Biochemist: The target is a PqqD family protein from Paenibacillus: MMYKLNARDFGWNKIDEDFVVFTMTDEKYHVFNETAKDLFEFIHVHEGCSIDDINNYFKQNYEIENQEQLSQDIKILLEQMQQIGMLYEIS

The starting minibinder is: SEEEEYEAELAEKFKKRAGGGGGELEEEPHFNEIRTYKYSKKMKEVKDKYEKLFAENEKDEKEMKKLRRKFRRELAAVYREDKRRRRAQ

Modelled complex:
């Protein structure tokens, strides 16, 4: 399972300290916190990555109290990014 | 360019993190913190203005690049104004 960014269908902006994605079709914008921004940047730099790649990245770079919860939280965040339309799955 | 600077910034960030764990870990991640807002009236006006301009110029690549840059700047200005208003309330 691989996740890739849909660069064609979303616009991101660094506005002051914020990372903001504007979606024109539904007239909404989405403000990412540092964790969500870091995940976006990881997927961007690696030009796609697996869920295992993402889990290993967070385990290696963050203090993790509950590794099972981490995996669940990552899946939820990925689903949110897919619903926004900035991310898609490749299988 | 801004895009090249961002890509260089990312390359440096992930170079540091690829060098190994055990040094300085970030604090616990905070997932589920994408906050979604509706466009304000002014943002909708900017969107409508630029949708028209994009449609009128879609085959002119040079003009489209110029329009996309202006669009980003106008949205950013409205975002800053809207954020300031939210804090004042």
């Amino acid at each position: 399972m691989m996740y890739k960014l849909n660069a064609r269908d979303f616009g991101w902006n660094k506005i002051d300290e914020d990372f903001v994605v504007f979606t024109m079709t539904d007239e909404k914008y989405h403000v990412f916190n540092e964790t969500a921004k870091d995940l976006f940047e990881f997927i961007h730099v690696h030009e796609g990555c697996s869920i295992d790649d993402i889990n290993n990245y967070f385990k290696q770079n963050y203090e993790i109290e509950n590794q099972e919860q981490l995996s669940q939280d990552i899946k939820i965040l990925l689903e949110q990014m897919q619903q926004i339309g900035m991310l898609y799955e490749i299988s | 360019s801004e895009e090249e600077e961002y890509e260089a910034e990312l390359a440096e960030k992930f170079k540091k993190r690829a060098g190994g764990g055990g040094g300085e870990l970030e604090e616990e991640p905070h997932f589920n913190e994408i906050r979604t807002y509706k466009y304000s009236k002014k943002m909708k006006e900017v969107k409508d203005k630029y949708e028209k301009l994009f449609a009128e110029n879609e085959k002119d690549e040079k003009e489209m690049k110029k329009l996309r840059r202006k669009f980003r700047r106008e949205l950013a200005a409205v975002y800053r104004e809207d954020k300031r208003r939210r804090r004042a309330q």

Structural biologist: Every structure and binding outcome here comes from computation rather than measurement.

Biochemist: The first trial makes binder changes E9A, K13I and F31M. E9 pairs with target K14, K13 with target D38 and E41, and F31 lies against target T35, F58, L70, D73, I74 and L77. Is predicted affinity enhanced, reduced or unchanged?

Structural biologist: Essentially unchanged, so the start remains our baseline. The salt bridges vanish, and methionine keeps only target T35 and D73. The contacts don't explain this tolerance.

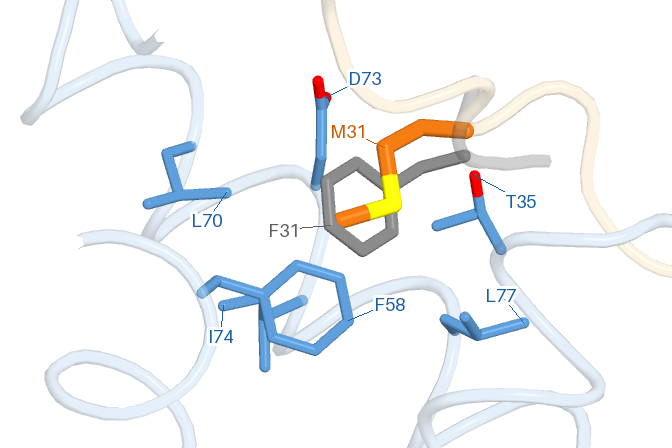
F31M beside target T35, F58, L70, D73, I74 and L77, with the old side chain gray, the new orange and target residues blue. In every panel, a dashed line is a polar contact in that particular model; only those that persist from model to model count as bonds in the text.

Biochemist: E7 hydrogen-bonds to target H44, and Y37 rests on target Y29 and V31. Are E7T and Y37H neutral together?

Structural biologist: Yes, neutral in the prediction. The H44 and V31 contacts go, but histidine retains the backbone hydrogen bond to target Y29, which may matter more.

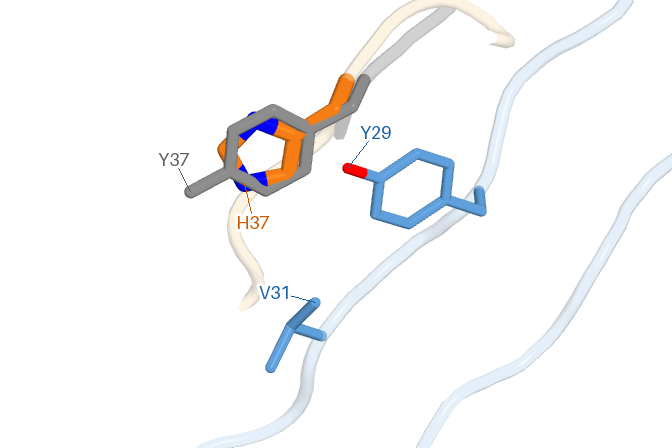
Y37H with target Y29 and V31.

Biochemist: F14, in the first helix, covers target E41, F42, V45 and Y57, while binder E27 grazes target Y62 and E63. Do F14V and E27K disrupt association?

Structural biologist: No, modelled association is about the same. Valine reaches only target V45, and lysine stays peripheral. The aromatic ring seems dispensable.

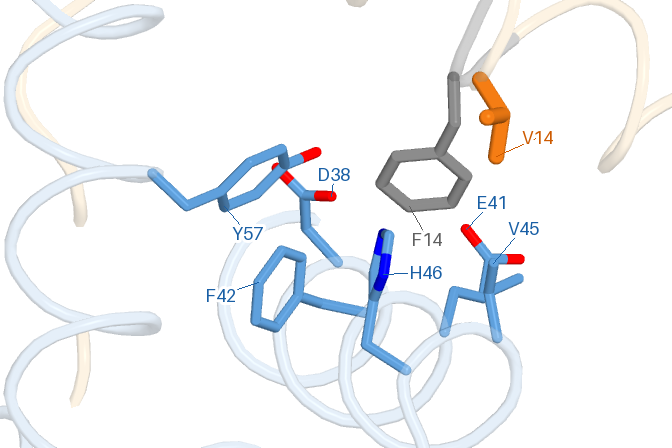
F14V near target E41, F42, V45 and Y57.

Biochemist: In the binder's loop, L25 contacts target N61, Y62 and E63, and H30 makes backbone hydrogen bonds to target N33 and T35. Should L25F with H30Y bring improvement?

Structural biologist: No, expect no meaningful change. Phenylalanine finds no stable partner, and tyrosine only brushes target N33. New contacts nearby, with target L77 and Q80, may compensate.

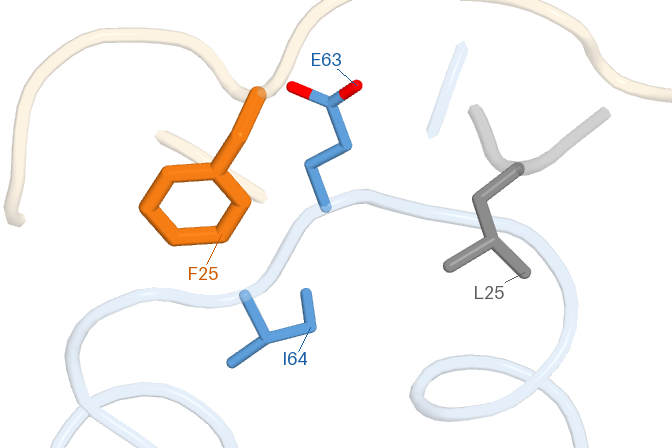
L25F near target E63 and I64, with the old binder overlaid on the new pose.

Biochemist: Next, L25Y changes that same leucine, and R72H replaces an arginine skimming target N13. Is the target held more firmly in the model?

Structural biologist: No, about as firmly. Tyrosine meets target Q60 and N61, while histidine contacts target F10 and hydrogen-bonds to the G11 backbone. Binder Y39 leaves target F22, possibly offsetting the gains.

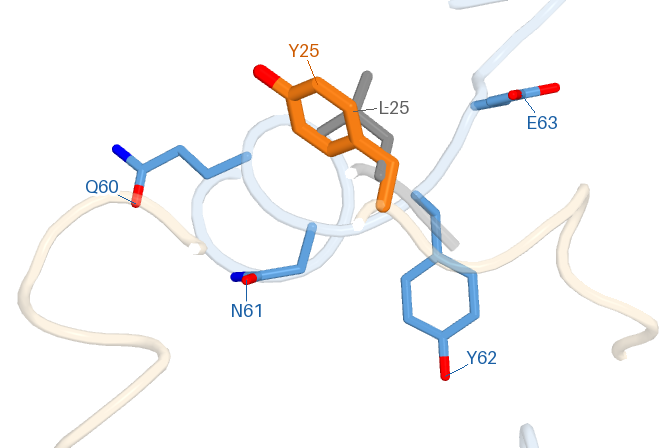
L25Y beside target Q60, N61, Y62 and E63.

Biochemist: How would you classify E9D, I34M and M43A? E9 pairs with target K14, I34 nestles among target H30, F32, A36, L77 and I84, and M43 touches target F22 and Y29.

Structural biologist: Computationally neutral. The salt bridge goes, M34 keeps only target H30 and F32, and alanine scarcely reaches Y29. The binder's third helix gains contacts with target F22 and Y29, perhaps compensating.

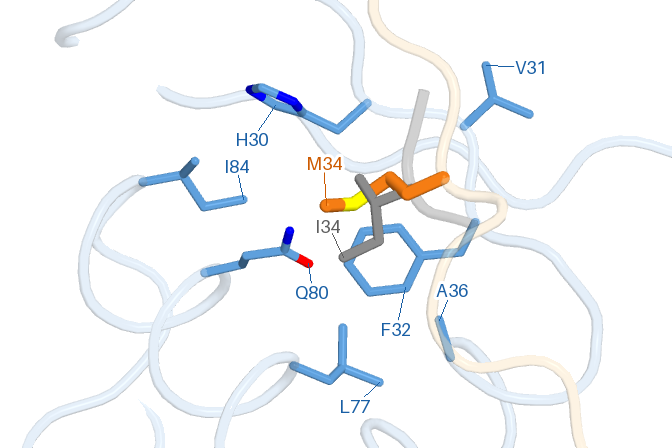
I34M among target H30, F32, A36, L77 and I84.

Biochemist: F14 covers the patch around target V45, E33 shares a backbone hydrogen bond with target N33, and F71 touches target M24. Are F14S, E33D and F71M neutral?

Structural biologist: Yes, predicted neutral. Aspartate and methionine preserve those contacts, while serine hardly reaches V45, again suggesting that position 14 needs little bulk.

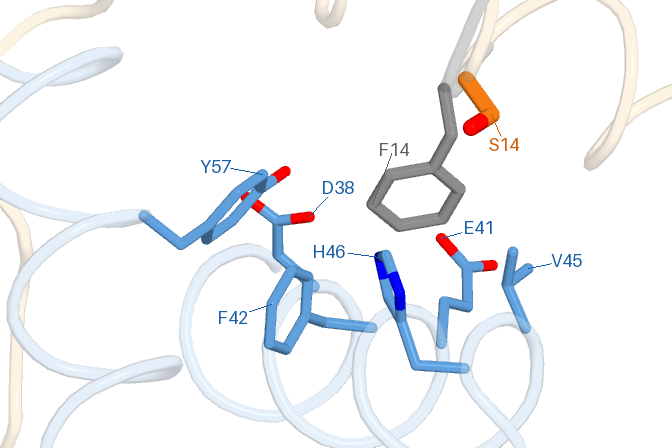
F14S near target E41, F42, V45 and Y57.

Biochemist: Do L10I, F14V and Y39A disrupt association? L10 shares target E41 and V45 with F14. Y39 contacts target F22, E27, K28 and Y29 and hydrogen-bonds to the backbones of T23 and E27.

Structural biologist: No, predicted association is promoted, and all three enter the baseline. I10 contacts target W12 and E41, and V14 target E41, F42 and V45. A39 retains target F22, Y29 and the E27 backbone bond. A smaller residue there may let the binder settle better, but no single change can take the credit.

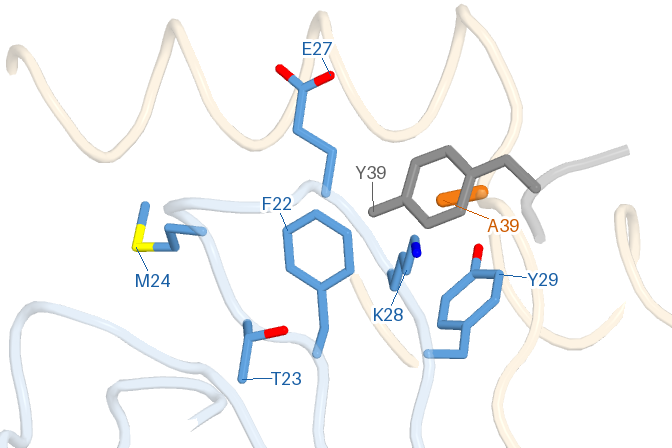
Y39A beside target F22, T23, E27, K28 and Y29.

Biochemist: Now E7 touches target W12 and H44, L25 touches target N61 and E63, and K38 skirts target E27 through Y29. Should E7D, L25K and K38E help?

Structural biologist: No, expect a large decline. K25 bonds to target K59's backbone and E38 meets target K28, but D7 keeps only H44. Binder I10 also leaves target W12, so uncovering that tryptophan may contribute.

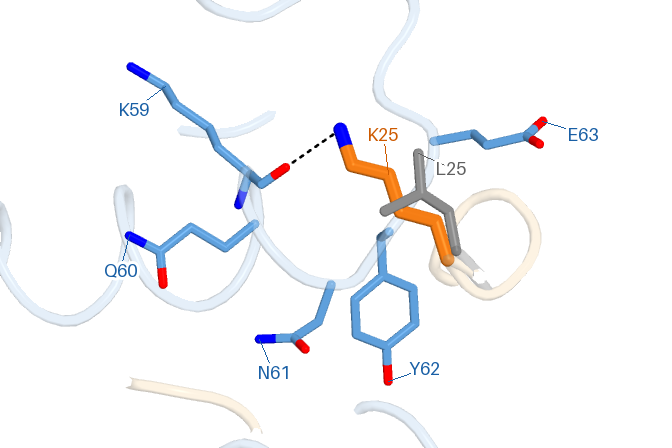
L25K near target K59, N61, Y62 and E63.

Biochemist: M43 sits on target F22 and Y29, E51 on target M24, and V78 just reaches Y29. Do M43A, E51L and V78T give a firmer predicted hold?

Structural biologist: No, a weaker one. L51 and T78 behave like their predecessors, but alanine largely abandons the aromatic pair, and binder F54 loses target M24. That lost packing may be responsible, although the earlier baseline tolerates M43A.

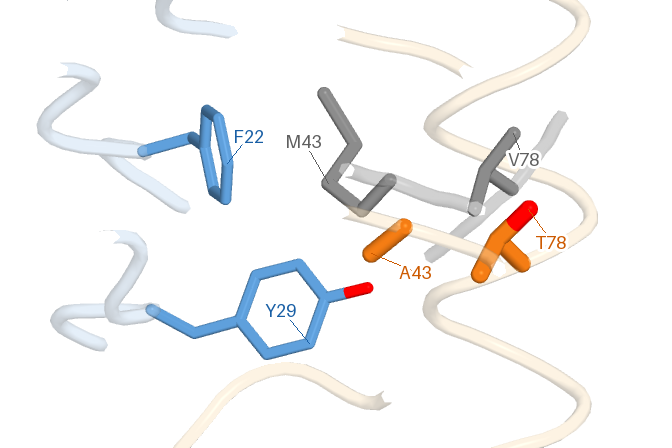
M43A and V78T with target F22 and Y29.

Biochemist: L25 lies on target N61 and E63, and A39 on target F22 and Y29. How does L25K with A39W classify?

Structural biologist: As affinity-reducing, by prediction. Lysine again bonds to target K59, and tryptophan adds packing with target M24, E27 and K28. Yet binder E7 and I10 lose target W12. Bulk at 39 may shift the binder, though L25K is also suspect.

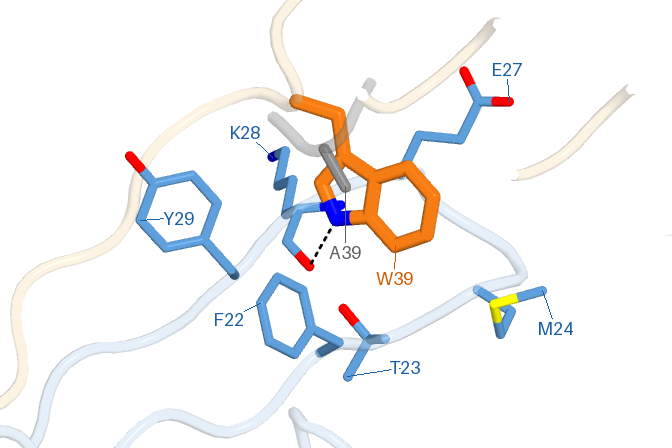
A39W against target F22, M24, E27, K28 and Y29.

Biochemist: E7 contacts target W12 and H44, and F54, in the second helix, contacts target M24. Is E7V with F54E neutral?

Structural biologist: No, it is predicted to be strongly detrimental. Neither replacement holds a lasting contact. Valine cannot make the side-chain hydrogen bond, and glutamate probably suits the greasy methionine poorly.

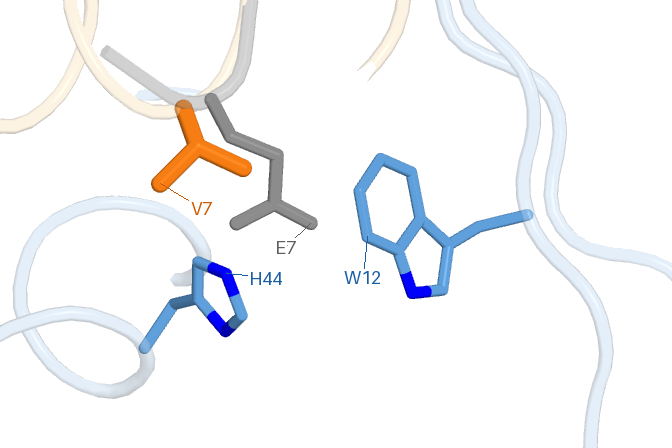
E7V near target W12 and H44.

Biochemist: Binder L25, E26 and E27 run along target N61 to E63, with E26 supplying backbone hydrogen bonds. Do L25V, E26D and E27I disrupt association?

Structural biologist: No, computed association is essentially unaffected, and the baseline stays. V25 and D26 make only glancing contact, but I27 takes over packing on target Y62 and backbone bonding to E63. The loop apparently can shift register.

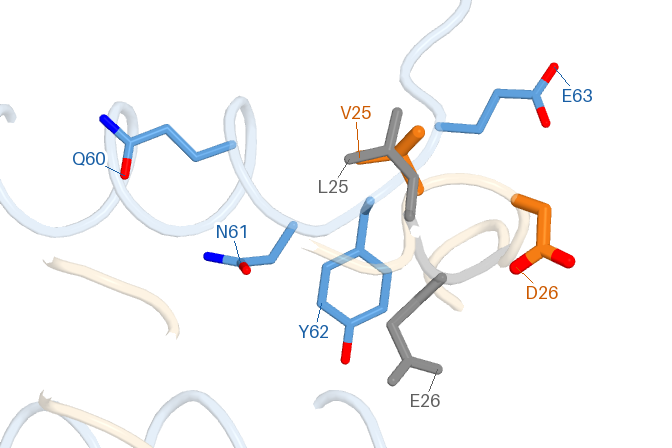
L25V and E26D beside target N61, Y62 and E63.

Biochemist: P29 touches target T35, Y62 and I64. Y79, in the third helix, covers target I15, V20, Y29 and V31 and hydrogen-bonds to D18. Should P29I with Y79M improve things?

Structural biologist: No, expect a decline. Isoleucine adds target F58, but methionine loses target D18 and V31. Tyrosine's combination of ring and hydroxyl may be what is missing.

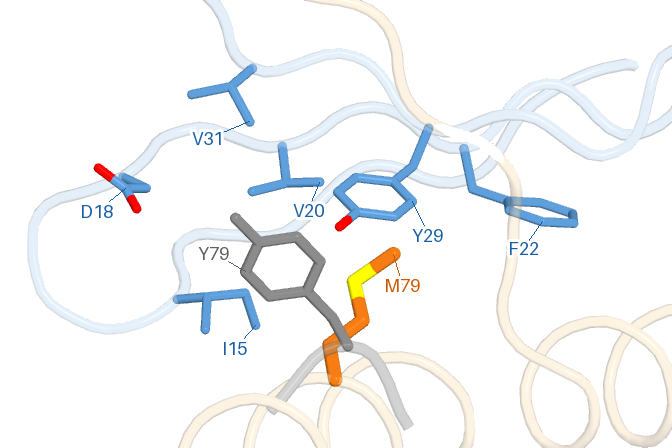
Y79M among target I15, D18, V20, Y29 and V31.

Biochemist: A18 touches target Y57, while N32 has no consistent partner. Do A18E and N32A leave the target more firmly bound in the model?

Structural biologist: Yes, more firmly, and both join the baseline. Glutamate keeps Y57 and hydrogen-bonds to target H46, while alanine grazes target N33 and Q80. The new bond is a plausible cause, though neither change is tested alone.

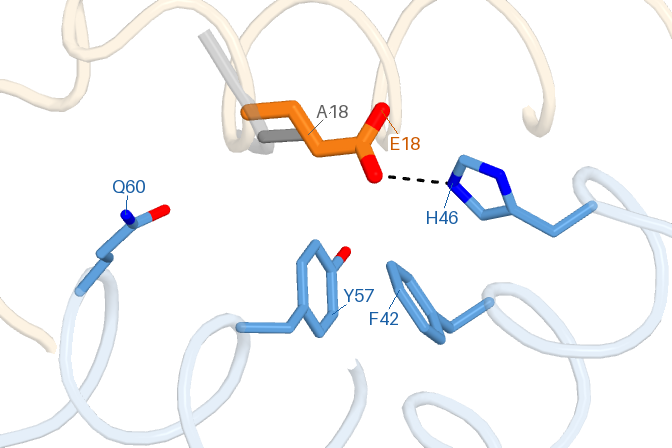
A18E with target H46 and Y57.

Biochemist: Binder E27 brushes target Y62 and E63, and L75 now fits among target G11, W12, F22 and Y29. How would you classify E27T with L75Y?

Structural biologist: Predicted affinity falls sharply. Threonine remains peripheral, while tyrosine keeps target F22 but trades the other partners for N13. Since other trials tolerate changes at binder position 27, a poorly fitting tyrosine seems the likelier cause.

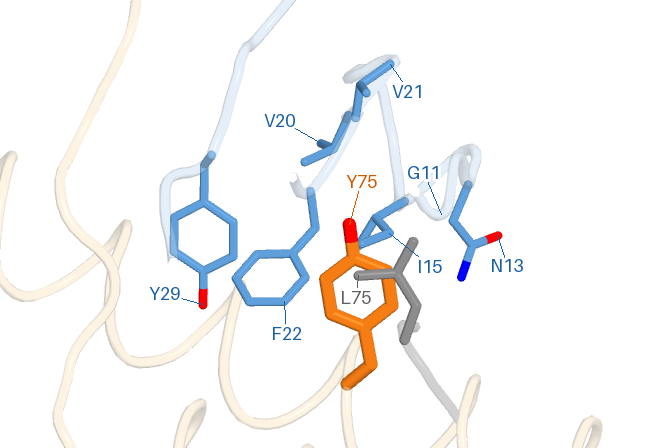
L75Y near target G11, N13, F22 and Y29.

Biochemist: F54 touches target M24, F71 now spans target G11, F22 and M24, and Y79 still bonds to target D18. Are F54L, F71M and Y79W neutral?

Structural biologist: No, they are highly detrimental in the model. Leucine loses contact, methionine keeps only M24, and tryptophan gains target V31 but loses D18. Staying hydrophobic seems insufficient without matching shape and hydrogen bonding.

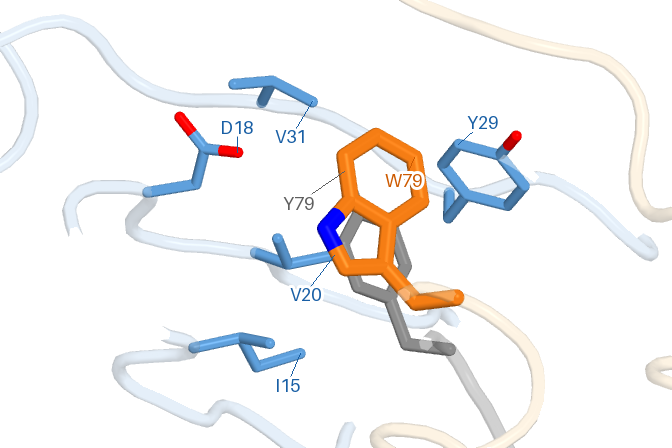
Y79W among target I15, D18, V20, Y29 and V31.

Biochemist: R17 pairs with target D38 and hydrogen-bonds to Y57. Binder E26 makes backbone bonds to target N61 and E63, and binder H30 to target N33 and T35. Do R17T, E26Y and H30L disrupt association?

Structural biologist: Yes, predicted association suffers. Tyrosine reaches target I64, L70 and D73, and leucine target I74 and L77, but threonine loses arginine's salt bridge and hydrogen bond. The rearranged loop's extra packing apparently cannot cover the losses.

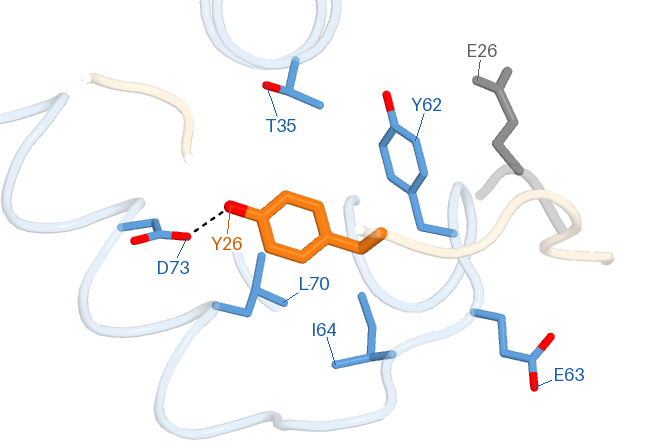
E26Y near target T35, Y62, I64, L70 and D73, with the old binder overlaid on the new pose.

Biochemist: R17 engages target D38, Y57 and N61, and A39 sits on target F22 and Y29. Should we expect improvement from R17K with A39Y?

Structural biologist: No, expect a steep decline. Lysine keeps the salt bridge but not the Y57 hydrogen bond. Tyrosine regains its original contacts, while binder F54 loses target M24 and binder E58 loses target R8. Bulk at 39 again may cost contacts elsewhere, though R17K could contribute.

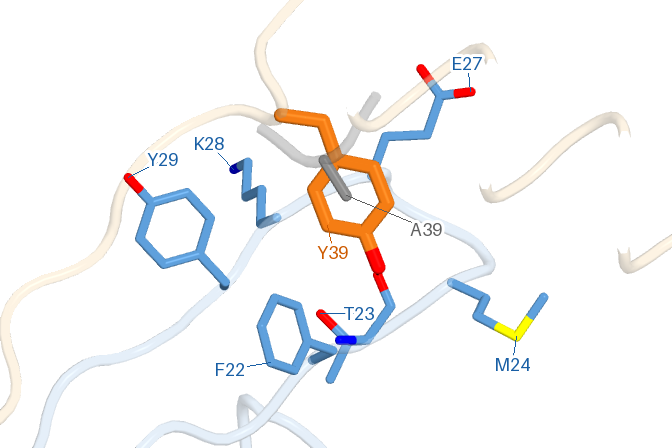
A39Y beside target F22, T23, E27, K28 and Y29.

Biochemist: Which design comes out best overall?

Structural biologist: The one carrying L10I, F14V, A18E, N32A and Y39A. It is predicted to bind far better than the start, with a confidently modelled interface: SEEEEYEAEIAEKVKKREGGGGGELEEEPHFAEIRTYKASKKMKEVKDKYEKLFAENEKDEKEMKKLRRKFRRELAAVYREDKRRRRAQ

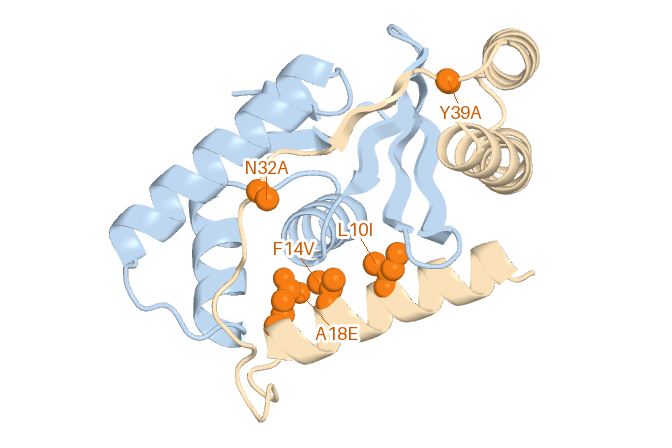
The final complex, with the target pale blue, the binder pale orange and side chains that differ from the start as orange spheres.

Biochemist: What does this target want from a binder?

Structural biologist: The predictions favor backbone pairing flanked by closely fitted side chains, though combined changes leave individual roles inferred. Binder positions 35, 37 and 39 pair with target V31, Y29 and E27, with small alanine preferred at 39. M43, F54, F71 and L75 supply hydrophobic cover around target F22, M24 and Y29, and Y79 adds a hydrogen bond to target D18.

In the first helix, they favor branched I10 against target W12, valine at 14, arginine at 17 for target D38 and Y57, and glutamate at 18 for target H46. The following loop is more forgiving, although both variants with lysine at 25 decline.

They argue against large aromatics at 39, tyrosine at 75, and replacing R17, F54 or Y79, even when a replacement adds contacts of its own.